A tryptophan, the only one in the target, sits in a loop near the end of its chain. Together with a nearby strand and helix, it marks the site for an 82-residue minibinder. The target is a proline dehydrogenase family protein from Burkholderiaceae, possibly just one domain of it.

Target sequence: MLGETASSSRQAESMTRDYLELVQAFGAQQEPTELSIKLTALGLHLDEEACMKRVSSILRAATSHGISACIDMEDTRFTQQTLDAFSGLEAQGYPVGVALQAYLRRTDNDIVALQARASRMRICKGIYAEAAEHLVDGWTGPR

Starting binder: RRLRKIKVRARPKKVNGRPTLEIKVIVSDDDDDEVEIELDVSLDGDNLNVWLKNLGKLSPEETLEIFRKLRKIFLKWERLRR

Backbone model:
């Protein structure tokens, strides 16, 4: 399943091939398309250095096909690591956006930090069941 | 540095028969010059997505104010869409 969290390096490599196949399919379309990428599917939590190489290869392919890319935000276990990875990709010049979740308390600080580099940001509510300490007052998770 | 005024407006609309929002962000200075911040709104199922563009012209304080106003819009949307 595309975007499923990888349990091994082999699964992360297989997922990399799946993303590359998706880039080819999107590149055949005449309409602008955005590729959403989940870093845990590429092994962010297993081997960060290898994950960065995998996502870089996907972003190079996407760029060569005129496809925009965005790094998805997952649950709060990965928020900081995902933002650090995104920042590294942006600093290397990859044209990539990142998703931020409106229901998290931390997003106030994250959006300000990312704004300083003129990052492209996709704001969504958030869909994960998070501990209340992470959520803005008056918000509940998915229920 | 003085803060410019920020207006965030959201109005209901339909695109292809589906309810969504029109959202506009306008920043104005002391001379009443207005700059509209580019943003895109899309709907993925019932999930609202807002892309923020052209943020390089904003201070961190202005960015945070815009985001906090957007957060309130997301809360209202969730309540309307239940």
């Amino acid at each position: 399943m595309l975007g499923e969290t990888a349990s091994s390096s082999r699964q992360a490599e297989s997922m990399t091939r799946d993303y590359l196949e998706l880039v080819q399919a999107f590149g055949a379309q005449q309409e602008p398309t955005e590729l959403s990428i989940k870093l845990t599917a590429l092994g962010l939590h297993l081997d960060e250095e290898a994950c960065m190489k995998r996502v870089s290869s996907i972003l190079r392919a996407a760029t060569s096909h005129g496809i925009s890319a965005c790094i998805d935000m997952e649950d709060t276990r990965f928020t900081q690591q995902t933002l650090d990875a995104f920042s590294g990709l942006e600093a290397q010049g990859y044209p990539v956006g990142v998703a931020l979740q409106a229901y998290l308390r931390r997003t106030d600080n994250d959006i300000v930090a990312l704004q300083a580099r003129a990052s492209r940001m996709r704001i969504c509510k958030g869909i994960y069941a998070e501990a209340a300490e992470h959520l803005v007052d008056g918000w509940t998770g998915p229920r | 540095r003085r803060l410019r005024k920020i207006k965030v407006r959201a109005r209901p609309k339909k695109v292809n028969g589906r309810p969504t929002l029109e959202i506009k962000v306008i920043v104005s200075d002391d001379d009443d010059d207005e700059v509209e911040i580019e943003l895109d709104v899309s709907l993925d199922g019932d999930n609202l997505n807002v892309w923020l563009k052209n943020l390089g012209k904003l201070s961190p304080e202005e960015t945070l104010e815009i985001f906090r106003k957007l957060r309130k819009i997301f809360l209202k949307w969730e309540r309307l869409r239940r």

Every structure here was computed, and every binding outcome was inferred from those models rather than measured.

At the start, a binder strand paired with the target's strand at M121 and I123, while the binder's helix lay against the target's helix and loops. A script chose the substitutions, and each round was compared with the incumbent, the best design so far.

## Round 1: E78D and R79Y

E78D and R79Y, late in the binder's helix, left predicted affinity about the same. E78 had rested against the target's K125, and the shorter aspartate formed a salt bridge with it. R79 had only grazed the target's G138, and tyrosine found no steady partner. With some packing lost elsewhere, the new charge pair brought no net benefit, and the starting design stayed.

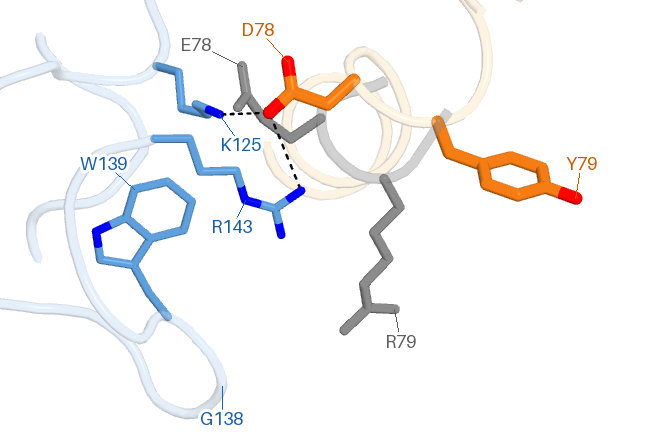
E78D and R79Y near the target's K125, G138 and W139, with old side chains in gray, new ones in orange and target residues in blue. Dashes in these pictures mark polar contacts in a single prediction; the text goes by what most predictions agree on, which may be fewer bonds.

## Round 2: L55V and R71A

Predicted affinity was much lower with L55V, in a binder loop, and R71A, in the helix. R71 had hydrogen-bonded to the target's backbone at A102 and L104, formed a salt bridge with D108, and leaned on V136 and W139. Alanine gave up nearly all of that. V55 lay against the target's Q115 but lacked leucine's backbone hydrogen bond to it and its contact with M121. Losing the arginine seemed the likelier cause, though the pairing could not prove it.

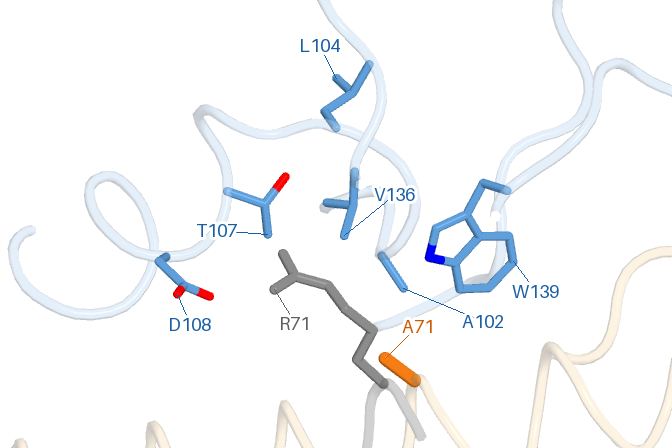
R71A amid the target's A102, L104, D108 and W139.

## Round 3: L55I and R71K

At the same positions, L55I and R71K gave lower predicted affinity. Lysine preserved the salt bridge to the target's D108 but lost the backbone hydrogen bonds, plausibly because a single amine cannot bridge partners as arginine's broad guanidinium group does. I55 touched the target's Q115 and M121 without the hydrogen bond to Q115, so either substitution could have contributed.

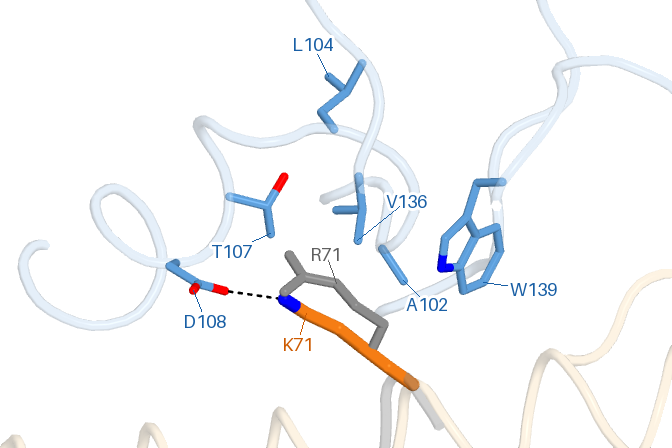
R71K beside the target's D108, A102 and L104.

## Round 4: L52I and L75M

Combining L52I in the binder's strand with L75M in its helix made little difference to predicted affinity. Isoleucine reproduced leucine's backbone pairing with the target's M121 and its packing on I123. Methionine kept the contact with the target's W139 and also reached G138. Both swaps conserved hydrophobic character, and neither was carried forward.

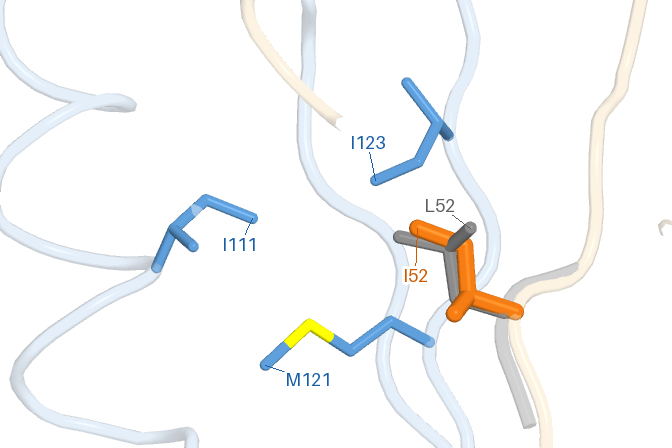
L52I beside the target's I111, M121 and I123.

## Round 5: P60V

P60V, at the start of the binder's helix, lowered predicted affinity. Proline had only brushed the target's V112 and Q115. Valine settled against V112, while the binder's T63 lost touch with the target's I111. Proline often suits a helix's first turn, so its value may have been in shaping the binder.

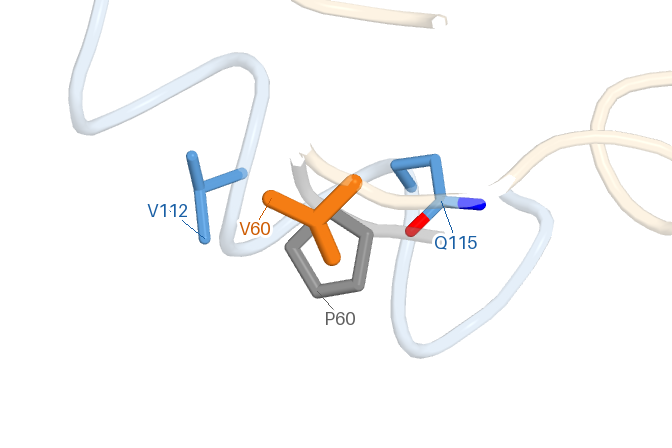
P60V next to the target's V112 and Q115.

## Round 6: L58W and R71I

With L58W in the loop and R71I in the helix, predicted affinity was far lower. The complex could not be modelled with confidence, so the new contacts were unknown. L58 had made a backbone hydrogen bond to the target's Q115, and tryptophan added considerable bulk there. Isoleucine could not supply R71's polar bonds. Either change might have unsettled the interface.

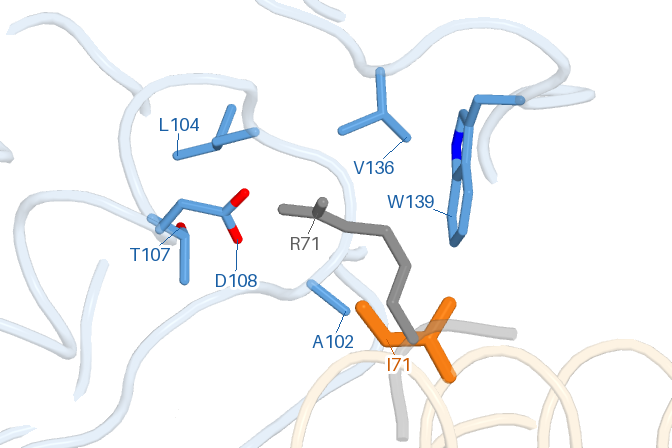
Position of R71I relative to the target's A102, L104 and D108.

## Round 7: F67N

On its own, the helix substitution F67N made predicted affinity much lower. The phenylalanine had nestled among the target's A102, T107, D108, I111 and I123. Asparagine retained packing only on I111 and hydrogen-bonded to D108, while the binder's R68 lost its salt bridge to that aspartate. A small polar group was apparently a poor filling for this largely hydrophobic pocket.

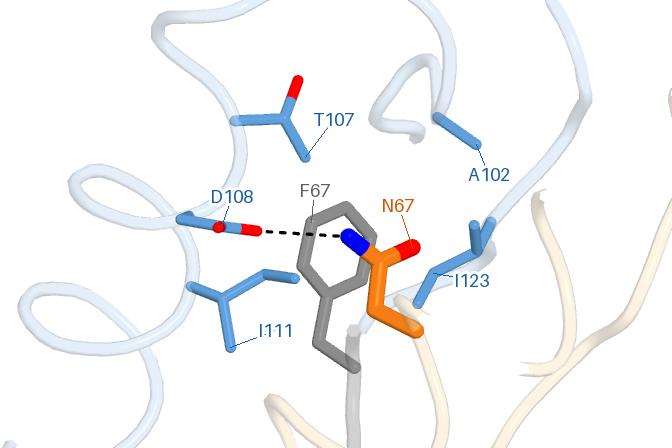
F67N among the target's A102, T107, D108, I111 and I123.

## Round 8: T63L

Predicted affinity held steady with T63L, a turn earlier in the helix. Leucine lay against the target's I111 and Q115, just as threonine had. The larger hydrophobic side chain found no new partners, and the incumbent stood.

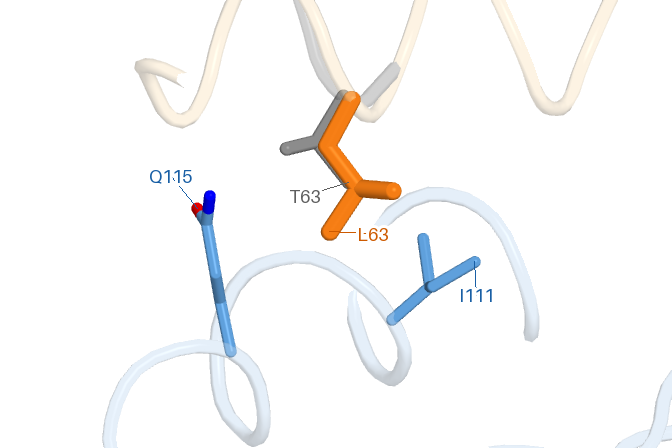
T63L against the target's I111 and Q115.

## Round 9: R71L

R71L, tested alone in the helix, left predicted affinity far lower. Leucine touched the target's A102 and V136 but could make neither the backbone hydrogen bonds nor the salt bridge to D108. New hydrogen bonds from the binder's D46 and N47 to the target's K125–G126 loop did not compensate. This round isolated the arginine's importance and suggested that hydrophobic contact could not replace its polar network.

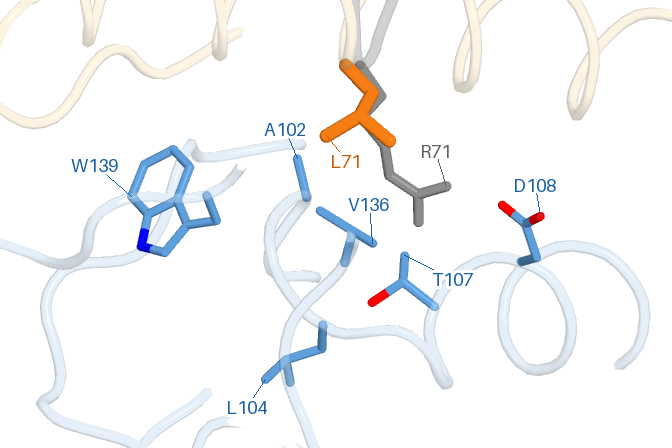
R71L facing the target's A102, D108 and V136.

## Round 10: L48A

Trimming a strand residue with L48A resulted in much lower predicted affinity. Leucine had only skimmed the target's I123, C124 and K125, and alanine even gained backbone pairing with K125. The binder's R71 lost contact with the target's W139, but the contacts did not explain so large a drop. The leucine may have supported the binder's own fold.

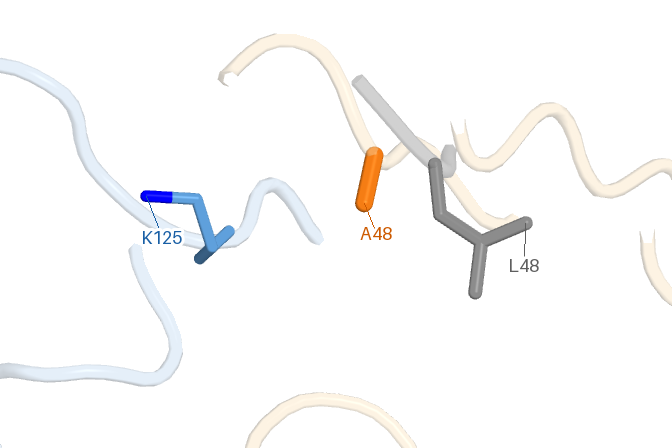
L48A next to the target's K125.

## Round 11: N49W

Predicted affinity was lower for N49W, the next position along the strand. Asparagine had both touched and hydrogen-bonded to the target's R122. Tryptophan spread across R122 and C124 but dropped the hydrogen bond. The large ring may have fitted this spot less well than a compact polar side chain.

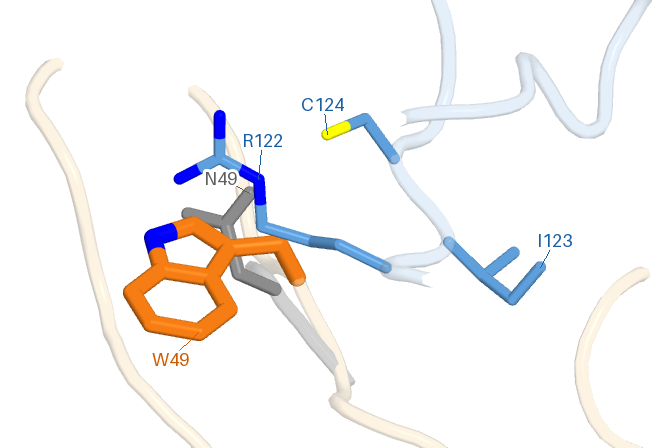
N49W alongside the target's R122, I123 and C124.

## Round 12: N49W and F67Y

When N49W was joined by F67Y in the helix, predicted affinity was much lower. W49 touched the target's A99 as well as R122 and C124. Tyrosine kept phenylalanine's packing and added a hydrogen bond to the target's A102 backbone, while the binder's R71 lost its bonds to A102 and L104. Since N49W alone had cost less, the hydroxyl probably added to the damage by competing with the arginine.

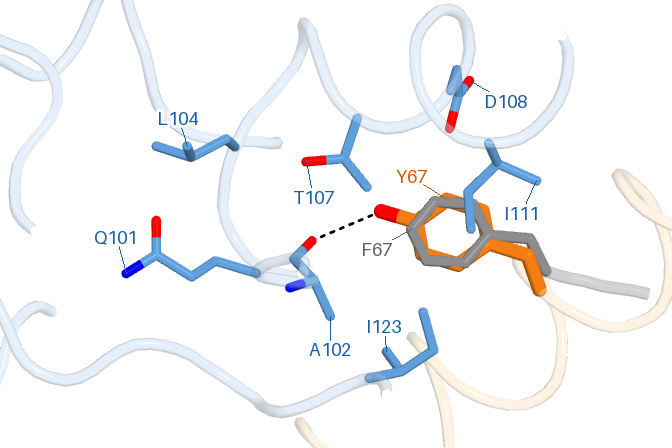
F67Y near the target's A102, L104, D108 and I111.

## Round 13: W51T

W51T, in the binder's strand, raised predicted affinity. Tryptophan had leaned on the target's E34 and R122, whereas threonine touched only R122. Some contacts disappeared elsewhere, including N49's hydrogen bond to R122, but the binder's L55 gained backbone pairing with the target's S119 and packing on S119 and R120. A smaller, strand-friendly residue may have let the pairing extend into the loop. This design became the incumbent.

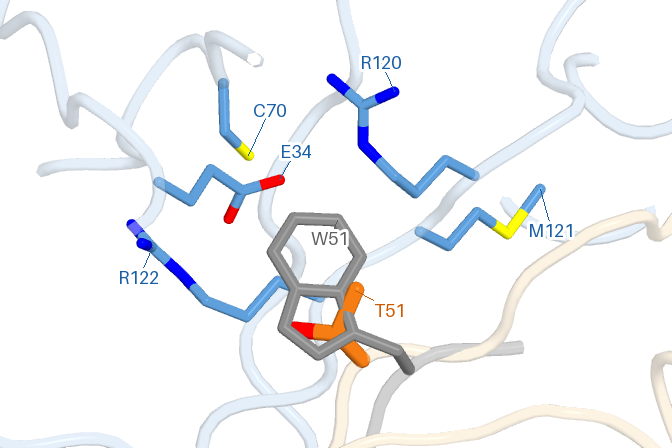
W51T near the target's E34, R120 and R122.

## Round 14: T63V

The helix substitution T63V produced no clear change in predicted affinity. In the new incumbent, T63 touched the target's I111 and Q115 and hydrogen-bonded to Q115. Valine, lacking the hydroxyl, contacted I111 and M121 instead. The binder's L55 and L58 also lost their bonds to Q115, perhaps offset by new ones from N47 to the target's K125 and G126. Threonine stayed.

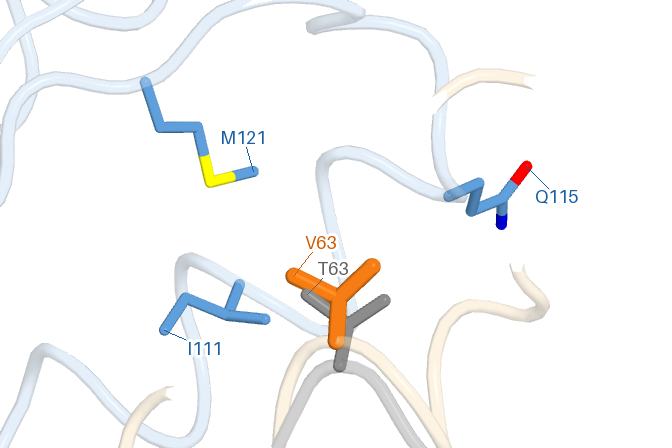
T63V among the target's I111, Q115 and M121.

## Round 15: T63M and R71F

Two helix substitutions, T63M and R71F, gave far lower predicted affinity. Methionine retained the packing on the target's I111 and Q115 without threonine's hydrogen bond. Phenylalanine touched the target's A102 and V136 but lost arginine's backbone hydrogen bonds and salt bridge. Position 63 had tolerated other hydrophobic residues, making R71F the likelier cause.

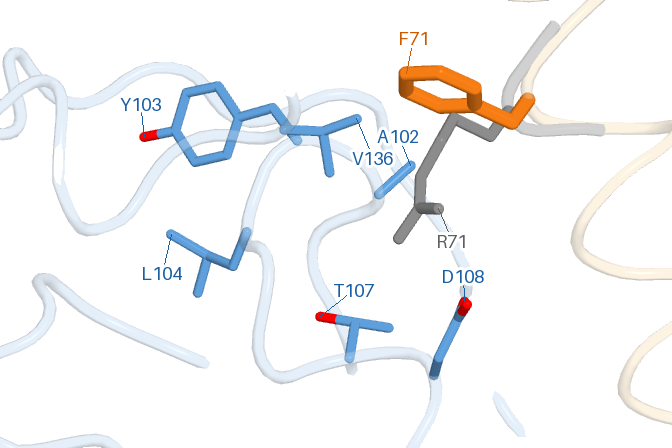
R71F beside the target's A102, L104, D108 and V136.

## Round 16: L55V and L75M

Predicted affinity was higher with L55V in the loop and L75M in the helix. Valine kept the backbone bonds to the target's Q115 and S119 and the packing on S119 and M121, trading contact with R120 for Q115. Methionine reached the target's G138 as well as W139, and the binder's N47 gained hydrogen bonds to the backbone of K125 and G126.

Both substitutions had appeared earlier without improvement, but with different partners and before W51T. Neither was tested alone, so the gain belonged to the pair, and both entered the incumbent.

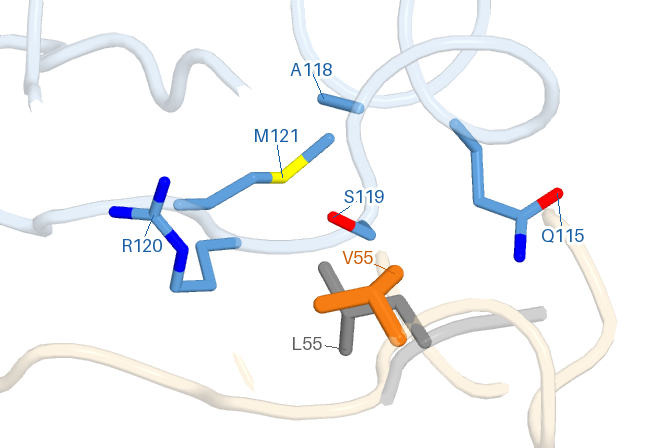
L55V beside the target's Q115, S119, R120 and M121.

## Round 17: L48P

L48P, in the binder's strand, led to lower predicted affinity. L48 now paired with the backbone of the target's K125, and proline kept that bond while adding packing. Farther along, however, the binder's T51 lost contact with the target's R122, and V55 lost its pairing with S119. Proline's rigid ring may have distorted the strand, and leucine was retained.

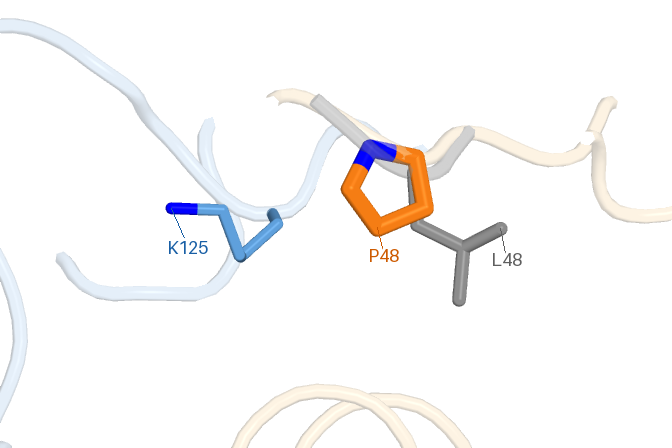
L48P against the target's K125.

## What the predictions favor

The best design carried W51T, L55V and L75M. It had higher predicted affinity than the start and a confidently modelled interface.

Final binder: RRLRKIKVRARPKKVNGRPTLEIKVIVSDDDDDEVEIELDVSLDGDNLNVTLKNVGKLSPEETLEIFRKLRKIFMKWERLRR

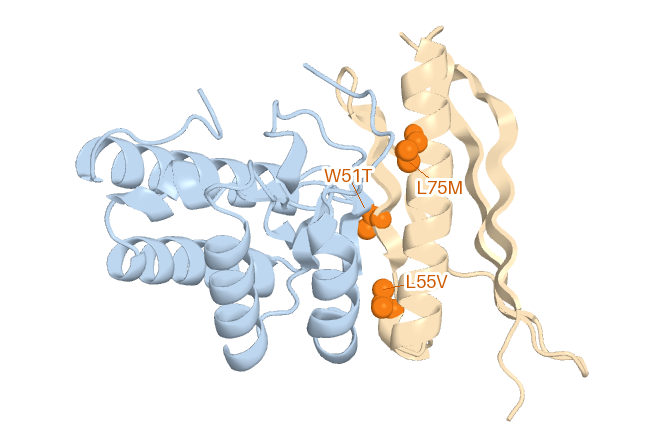
The final complex, with the target in pale blue, the binder in pale orange and side chains that differ from the start as orange spheres.

The predictions favor a binder whose backbone pairs along the target's S119, M121, I123 and K125. On that strand, they prefer leucine at binder position 48 over alanine or proline, and compact polar residues at 49 and 51 over tryptophan.

On the helix, the clearest preferences are F67, filling the pocket around the target's A102, I111 and I123, and R71, linking D108 to the backbone of A102 and L104. Position 63 accepts threonine, valine or leucine, while proline is preferred to valine at 60. With T51 in place, V55 near the target's Q115 and M75 against W139 are favored together.

The models argue against a small polar residue at 67, probably against an added hydroxyl there, and against every replacement tried for R71. New contacts are unlikely to help if they come at the expense of those anchors or the strand pairing.